Nanobody substitutions against a Streptomycetaceae anti-sigma factor antagonist

The target is an anti-sigma factor antagonist from Streptomycetaceae: MSTLGINVSEAPPRTTIALTGELDLETCPQVTTVTDELRLRGTTLRVDLSGVTFIGSTSLNMLLSLRLRAEAEGGTLELTGLQHQAERVLALTGTRDLFRILPSVPPVAPGVVGACC

The starting nanobody, numbered sequentially rather than by an antibody scheme: EVQLQASGGGLVQAGGSLRLSCAASGRDASNHHFAWFRQAPGKEREFVTAIYAGTNAQSYTDSVKGRFTISRDNAKNTVYLEMNSLKPEDTAVYYCATNPAGGRFRFSDPSDYDYWGQGTQVTVSS

Computed backbone of the complex, before any changes:
């Protein structure tokens, strides 16, 4: 059974959705249920994929649809935290240029606290 | 119509834990977003956390992230707030609030919630 953690942070005009776990046919509807409840007019919606190691056609279609909706409503969609596999999927499908993608900067500096190993 | 009953507050030492409950009664409470707000003496009511209708999606204010966990038991129509590593600044009356799904709103805005519980006191001693 696929599981997905969804954390929403609101700091207007930005709303960040942090996704953790599996983003697939079974879990993508859970994200859509959340985003349907969000006011996107005047909002920069940031989807943080740092907790998602794989994306496929279902998750890509969901992200493309969300981008179109955000723009239609007068907002924007940003992606952040893309891992290597996700970046390859966007490149191979020719969709990378359709998204506003933020640089991959970790939100925490893992080498500071956990560097003992 | 939804009625909310919050409970589980009390006095606890800093570093301790508490679990708050918000029991909902009324039709179709499972199709509602739920949130916890808190109000310290002399301060405005502030957002703590929310759980979304129909999903496991959650929101947390920065000051409680990693220490507090919201959860929902749909069978009991009850929402819980697990509070760990409590600090004196967490002292407040905690209110649960709810709003039906289907409207576009900001979850951290108390004016967007239709129904409120009476609150339960949490006091964290140093």
């Amino acid at each position: 059974m696929s599981t997905l953690g969804i954390n929403v942070s609101e700091a207007p005009p930005r709303t960040t959705i942090a996704l953790t776990g599996e983003l697939d046919l079974e879990t993508c509807p859970q994200v859509t249920t959340v985003t349907d409840e969000l006011r996107l007019r005047g909002t920069t919606l940031r989807v943080d994929l740092s907790g998602v190691t794989f994306i496929g056609s279902t998750s890509l279609n969901m992200l493309l649809s969300l981008r179109l909706r955000a723009e239609a409503e007068g907002g924007t969609l940003e992606l952040t935290g893309l891992q290597h596999q996700a970046e390859r999927v966007l490149a191979l499908t020719g969709t990378r240029d359709l998204f506003r993608i933020l640089p991959s900067v970790p939100p925490v500096a893992p080498g500071v606290v956990g560097a003992c190993c | 119509e939804v009625q909310l009953q919050a409970s589980g507050g009390g006095l606890v030492q800093a570093g301790g834990s508490l679990r708050l409950s918000c029991a909902a009664s009324g039709r179709d409470a499972s199709n509602h977003h739920f949130a916890w707000f808190r109000q310290a003496p002399g301060k405005e009511r502030e957002f703590v956390t929310a759980i979304y209708a129909g999903t496991n999606a959650q929101s947390y204010t920065d000051s409680v992230k990693g220490r507090f966990t919201i959860s929902r038991d749909n069978a009991k129509n009850t929402v819980y707030l697990e509070m760990n590593s409590l600090k004196p600044e967490d002292t407040a009356v905690y209110y649960c609030a709810t709003n039906p799904a289907g409207g576009r709103f900001r979850f951290s805005d108390p004016s967007d919630y239709d129904y409120w519980g009476q609150g339960t006191q949490v006091t964290v001693s140093s």

Every structure and binding effect here is a computational prediction, not a measurement.

Trial 1 makes G54V in CDR2 and is predicted to bind worse. The glycine only grazes target T33, and with valine the complex cannot be modelled reliably. A branched side chain may crowd this spot or restrict a turn that glycine allows.

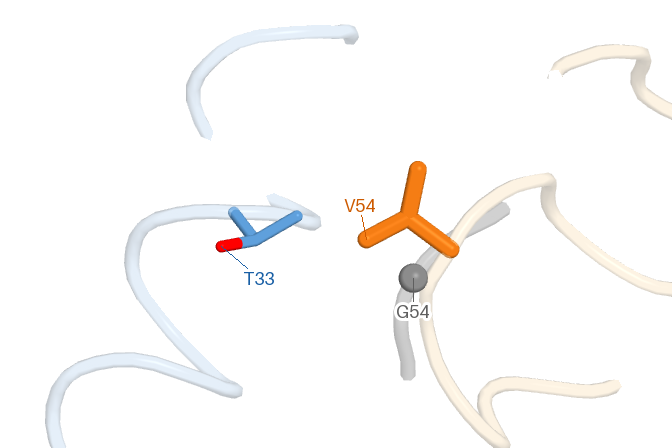
G54V beside target T33, with the old residue in gray, the new one in orange and the target in blue. These views use one predicted model apiece and draw its polar contacts as dashes; the text goes by what most predictions agree on, which may be fewer bonds.

Trial 2, S108R in CDR3, ranks lower. The serine hydrogen-bonds to target E10 through both backbone and side chain, whereas the arginine variant has no dependable placement. Although arginine complements glutamate in charge, a small hydroxyl probably fits this site better.

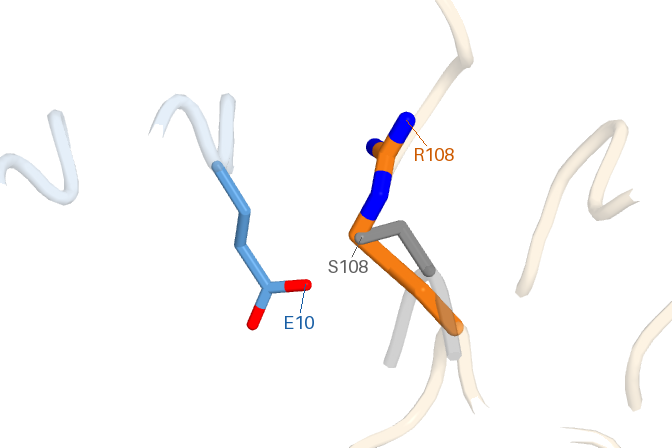
S108R with target E10.

Trial 3, H33N in CDR1, leaves predicted binding about the same and is not kept. Asparagine preserves the hydrogen bond to target E37 but loses the ring's packing. Binder Y52 and R104 gain contacts with E37, which may compensate.

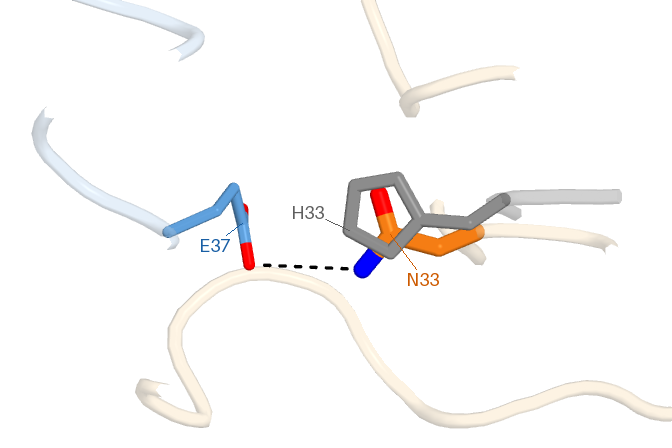
H33N with target E37.

Trial 4 combines S59N+S108D, and the predicted effect is strongly negative. In the parent sequence, S59 in CDR2 hydrogen-bonds to the backbone of target V8, and S108 to target E10. The variant's contacts are uncertain. Aspartate could repel E10 and asparagine could be too long for the backbone bond, but their effects cannot be separated.

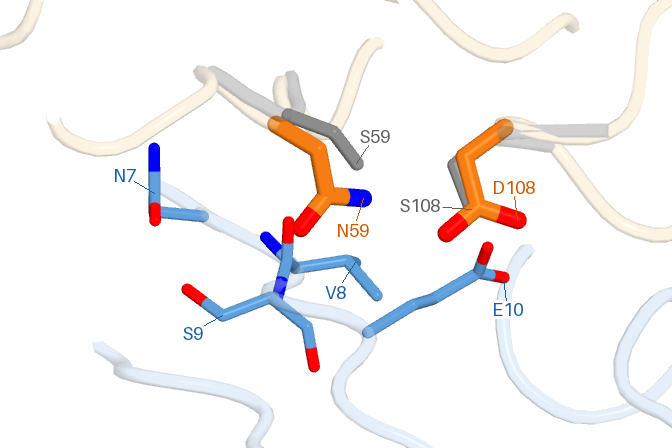
S59N+S108D laid onto the earlier design's pose, with target N7, V8, S9 and E10.

Trial 5, S59R, is predicted to bind far worse. It removes the hydroxyl that bonds to the backbone of target V8, and no convincing complex emerges. Neighboring binder Q58 pairs backbone to backbone with this target strand, so there is probably little room for arginine.

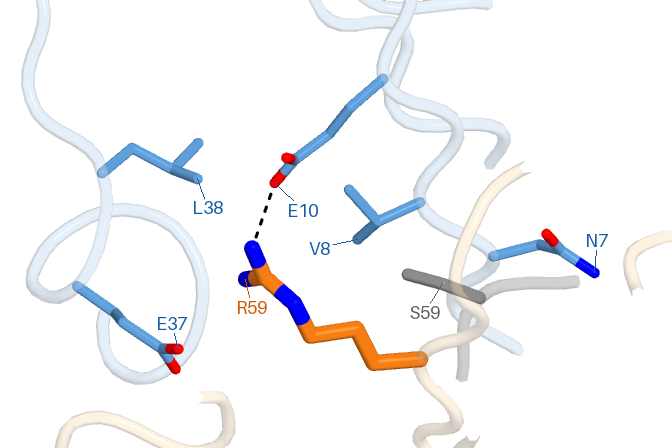
S59R among target N7, V8, E10, E37 and L38.

Trial 6, F107V in CDR3, is predicted to bind far better and becomes the parent sequence. Like phenylalanine, valine rests against target E10 and bonds to it through the backbone. The gains appear in CDR2: T55 and N56 hydrogen-bond to the backbones of target Q30 and L4, respectively, and S59 packs against target V8. The smaller side chain may let the nanobody settle closer.

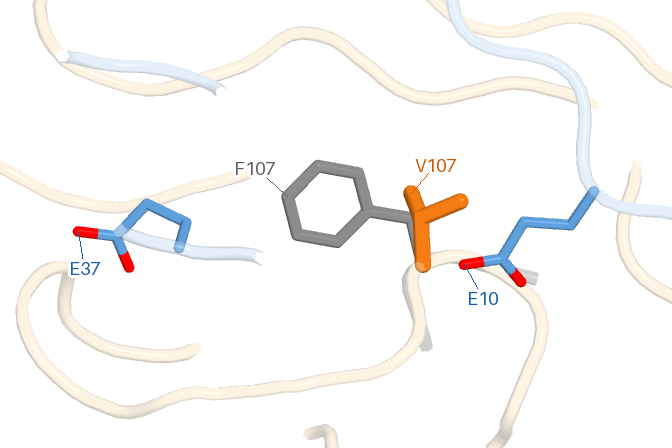
F107V with target E10 and E37.

Trial 7, A101H+V107H, ranks far lower. Binder H101 packs against and hydrogen-bonds to target E37, which alanine hardly reaches, while H107 keeps the contacts with target E10 and adds target V8. Elsewhere, however, binder T55 loses its bond to target Q30, R104 its packing against target E37, and F105 its backbone bond to target R39. Local gains seem to cost contacts across the interface, though neither histidine can be singled out.

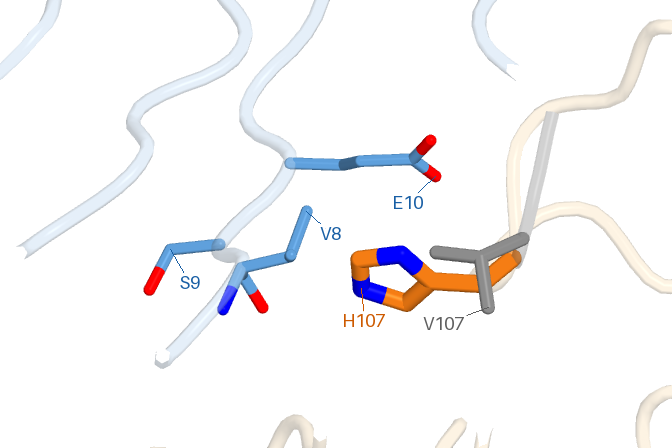
V107H with target V8, S9 and E10.

Trial 8, T55V in CDR2, is predicted to destabilize the complex greatly. Threonine lies against T33 and V34 of the target helix and hydrogen-bonds to the backbone of target Q30. Valine has a similar shape but no hydroxyl, and the variant cannot be placed with confidence. The bond may matter in this parent sequence.

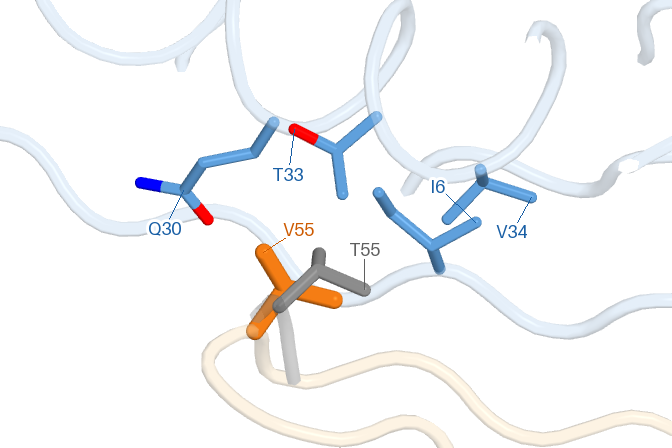
T55V with target I6, Q30, T33 and V34.

Trial 9, T55V+F105Y, ranks about level with the parent sequence, which stays. V55 packs against target Q30 and T33. Y105 only brushes target E37, giving up phenylalanine's packing there and its backbone bonds to target E37 and R39, while binder N56 gains a backbone bond to target I6. Comparison with trial 8 suggests that F105Y offsets the cost of T55V, but the contacts do not show clearly how.

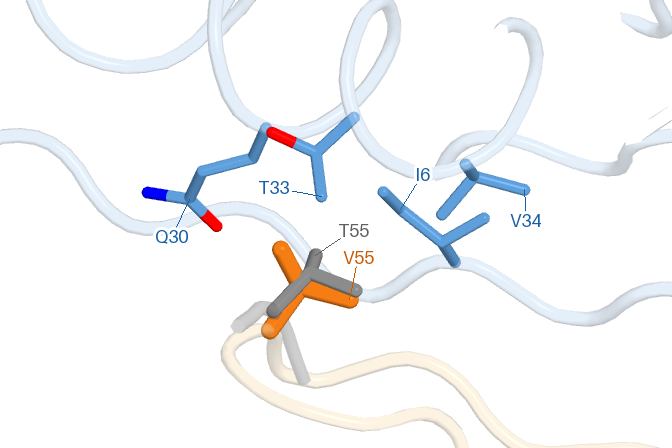
T55V amid target I6, Q30, T33 and V34.

Trial 10, H32Y in CDR1, has a negative predicted effect. Neither residue makes lasting contact with the target, yet the bonds from binder T55 to target Q30 and from binder F105 to target R39 disappear. The larger ring may shift the neighboring loops.

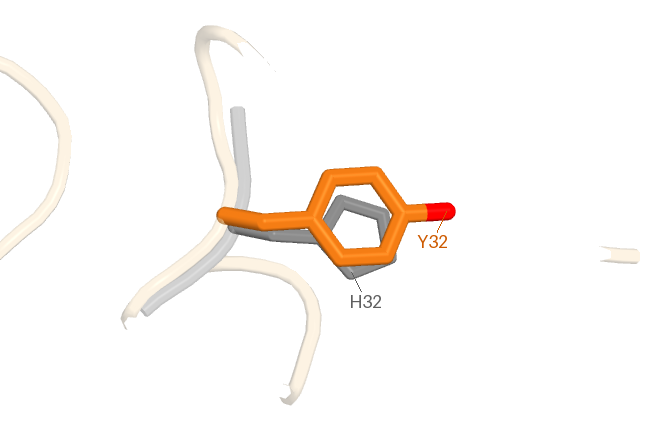
H32Y, with no target residue near enough to draw.

Trial 11, Y52R+D112K, is predicted to bind far worse. Binder Y52 covers the hydrophobic target residues V8 and V34, and D112 forms a salt bridge with target R39; the variant has no trustworthy binding geometry. Either a charge on that nonpolar patch or a lysine facing the target arginine could be responsible.

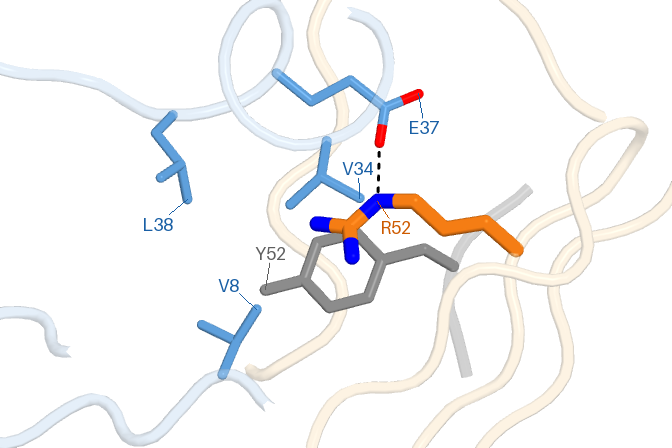
Y52R with target V8, V34, E37 and L38.

Trial 12, D28T in CDR1, ranks far lower. Position 28 has no stable target contact before or after. Binder R106 gains packing against target E10, but T55 loses its bond to target Q30, and F105 loses contacts with target E37 and R39. The effect appears indirect, and its size is unexplained.

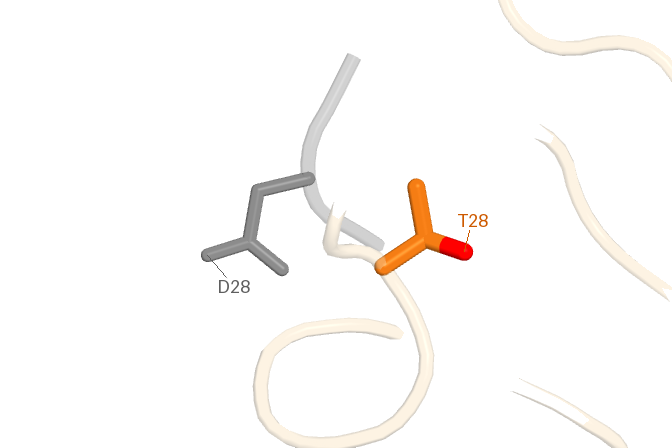
D28T with the old binder laid onto the new pose and no target residue near enough to draw.

Trial 13 pairs S59R+R104T, with a strongly negative predicted effect. Binder R104 lies along target E37, L38 and R39, bonds to the backbone of target D36, and forms a salt bridge with target E73 while close to the positive target R69. The variant's contacts cannot be assigned. S59R alone ranks far lower in trial 5, so R104T need not be the cause.

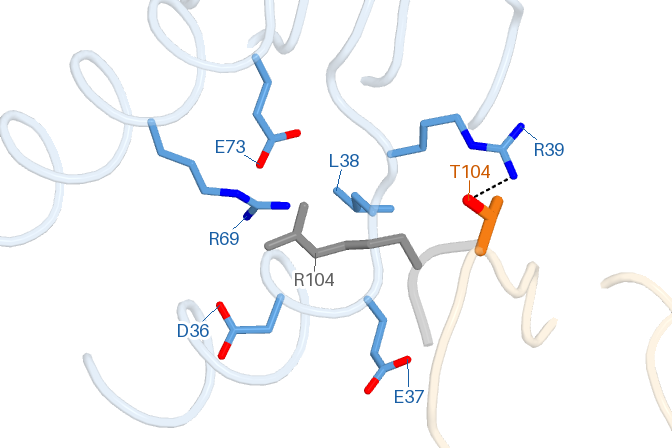
R104T with target D36, E37, L38, R39, R69 and E73.

Trial 14, Q58T+R104I, is predicted to stabilize the complex greatly, and both substitutions enter the parent sequence. T58 keeps the backbone bonds to target I6 and V8, and threonine generally suits strands. I104 packs against target E37 and R39, shedding arginine's hydrogen bonds and salt bridge but also its likely repulsion from target R69. Either substitution could supply the gain. Meanwhile, binder T55 loses its bond to target Q30 and its contact with target V34, and now packs against Q30 and T33.

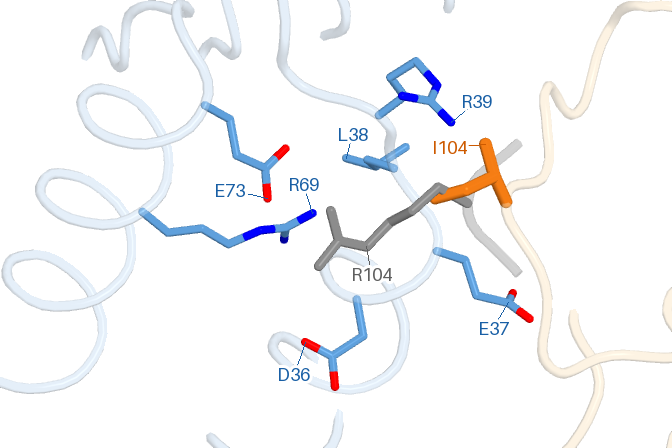
R104I with target D36, E37, L38, R39, R69 and E73.

Trial 15, R106K in CDR3, is predicted to be roughly neutral and is not carried forward. Arginine forms a salt bridge with target E10 in this parent sequence, while lysine scarcely reaches it. The bridge may add little beyond the positive charge that both provide.

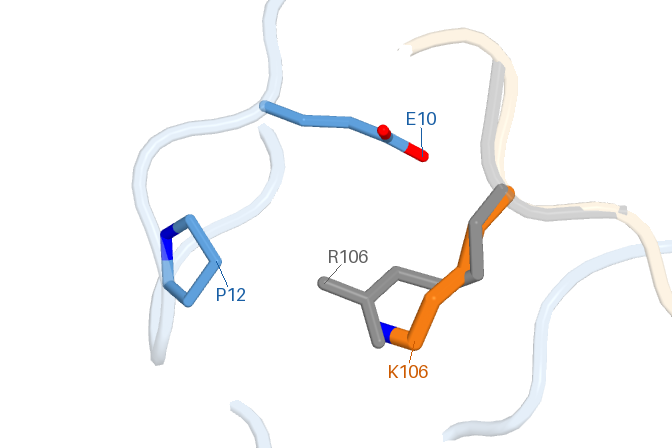
R106K with target E10 and P12.

Trial 16, T55V, is predicted to bind better and joins the parent sequence. Valine keeps threonine's packing against target Q30 and T33. Binder N56 gains bonds to the backbone of target L4 and I6, and H33 regains packing against target E37. Unlike in trial 8, the threonine has no bond to Q30 to lose, which may explain why a nonpolar group now helps. The same substitution can thus have opposite effects in different parent sequences.

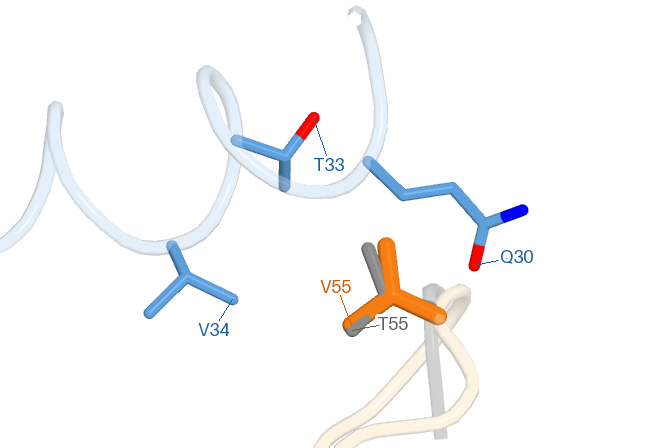
T55V with target Q30, T33 and V34.

Trial 17, S59M+F105M, ranks far lower. M59 touches target V8 and E10 but lacks serine's hydrogen bond, and M105 loses the backbone bond and most of the packing with target E37. Binder V107 also lets go of target E10. Flexible methionines may be poor replacements for these precise contacts, although neither is tested alone.

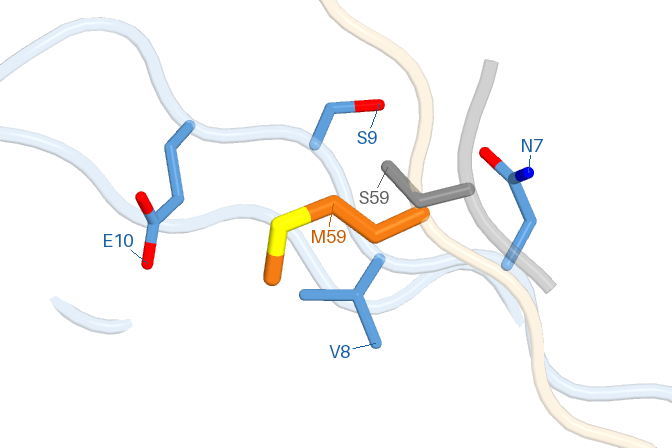
S59M with target N7, V8, S9 and E10.

Trial 18, V107Y, is predicted to bind about as well as the parent sequence and is not adopted. Where valine contacts only target E10, tyrosine spreads across target V8, S9 and E10 and hydrogen-bonds to that strand's backbone. Losses elsewhere may cancel this gain, including the packing of binder H33 against target E37 and of binder S59 against target V8.

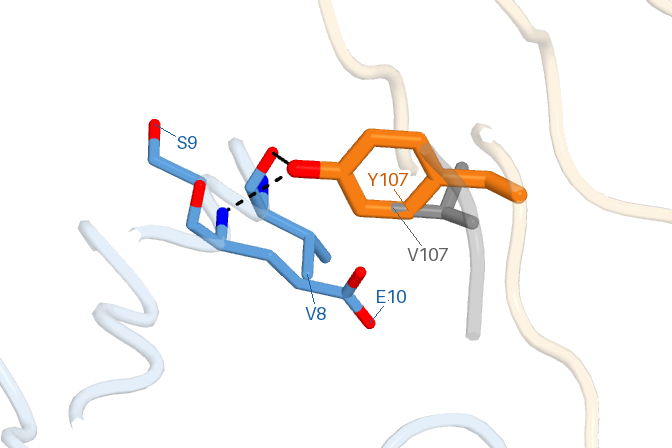
V107Y with target V8, S9 and E10.

The best design carries T55V+Q58T+R104I+F107V, has a confidently modelled interface and is predicted to bind far better than the start: EVQLQASGGGLVQAGGSLRLSCAASGRDASNHHFAWFRQAPGKEREFVTAIYAGVNATSYTDSVKGRFTISRDNAKNTVYLEMNSLKPEDTAVYYCATNPAGGIFRVSDPSDYDYWGQGTQVTVSS

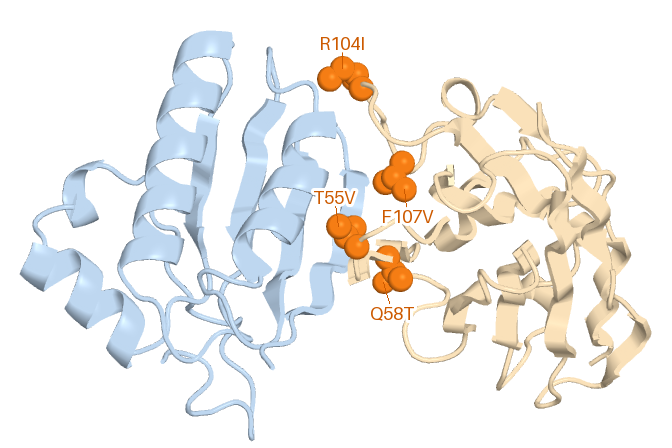
The final complex, with the target in pale blue, the binder in pale orange and the side chains that differ from the start as orange spheres.

The predictions favor a binder whose CDR2 pairs with the target strand, using the backbones of N56 and T58 to bond to target I6 and V8. Beside this pairing, they favor a small hydroxyl at binder position 59 and retain the aromatic Y52 over target V8 and V34. Position 55 faces the target helix, where valine appears to help once threonine's hydrogen bond is gone. Target E37 is held by a hydrogen-bonding side chain at binder position 33, the backbone of G102, and F105, while target E10 is held by V107 and S108. Valine is preferred to phenylalanine at 107, though tyrosine is tolerated, and the nonpolar I104 is favored together with T58.

The predictions argue against long side chains at binder position 59, arginine at 108 and valine in place of G54. On the weaker evidence of paired substitutions, they also discourage placing like charges opposite target E10 or R39. Binder D28 and H32 are best retained, even though neither makes steady contact with the target.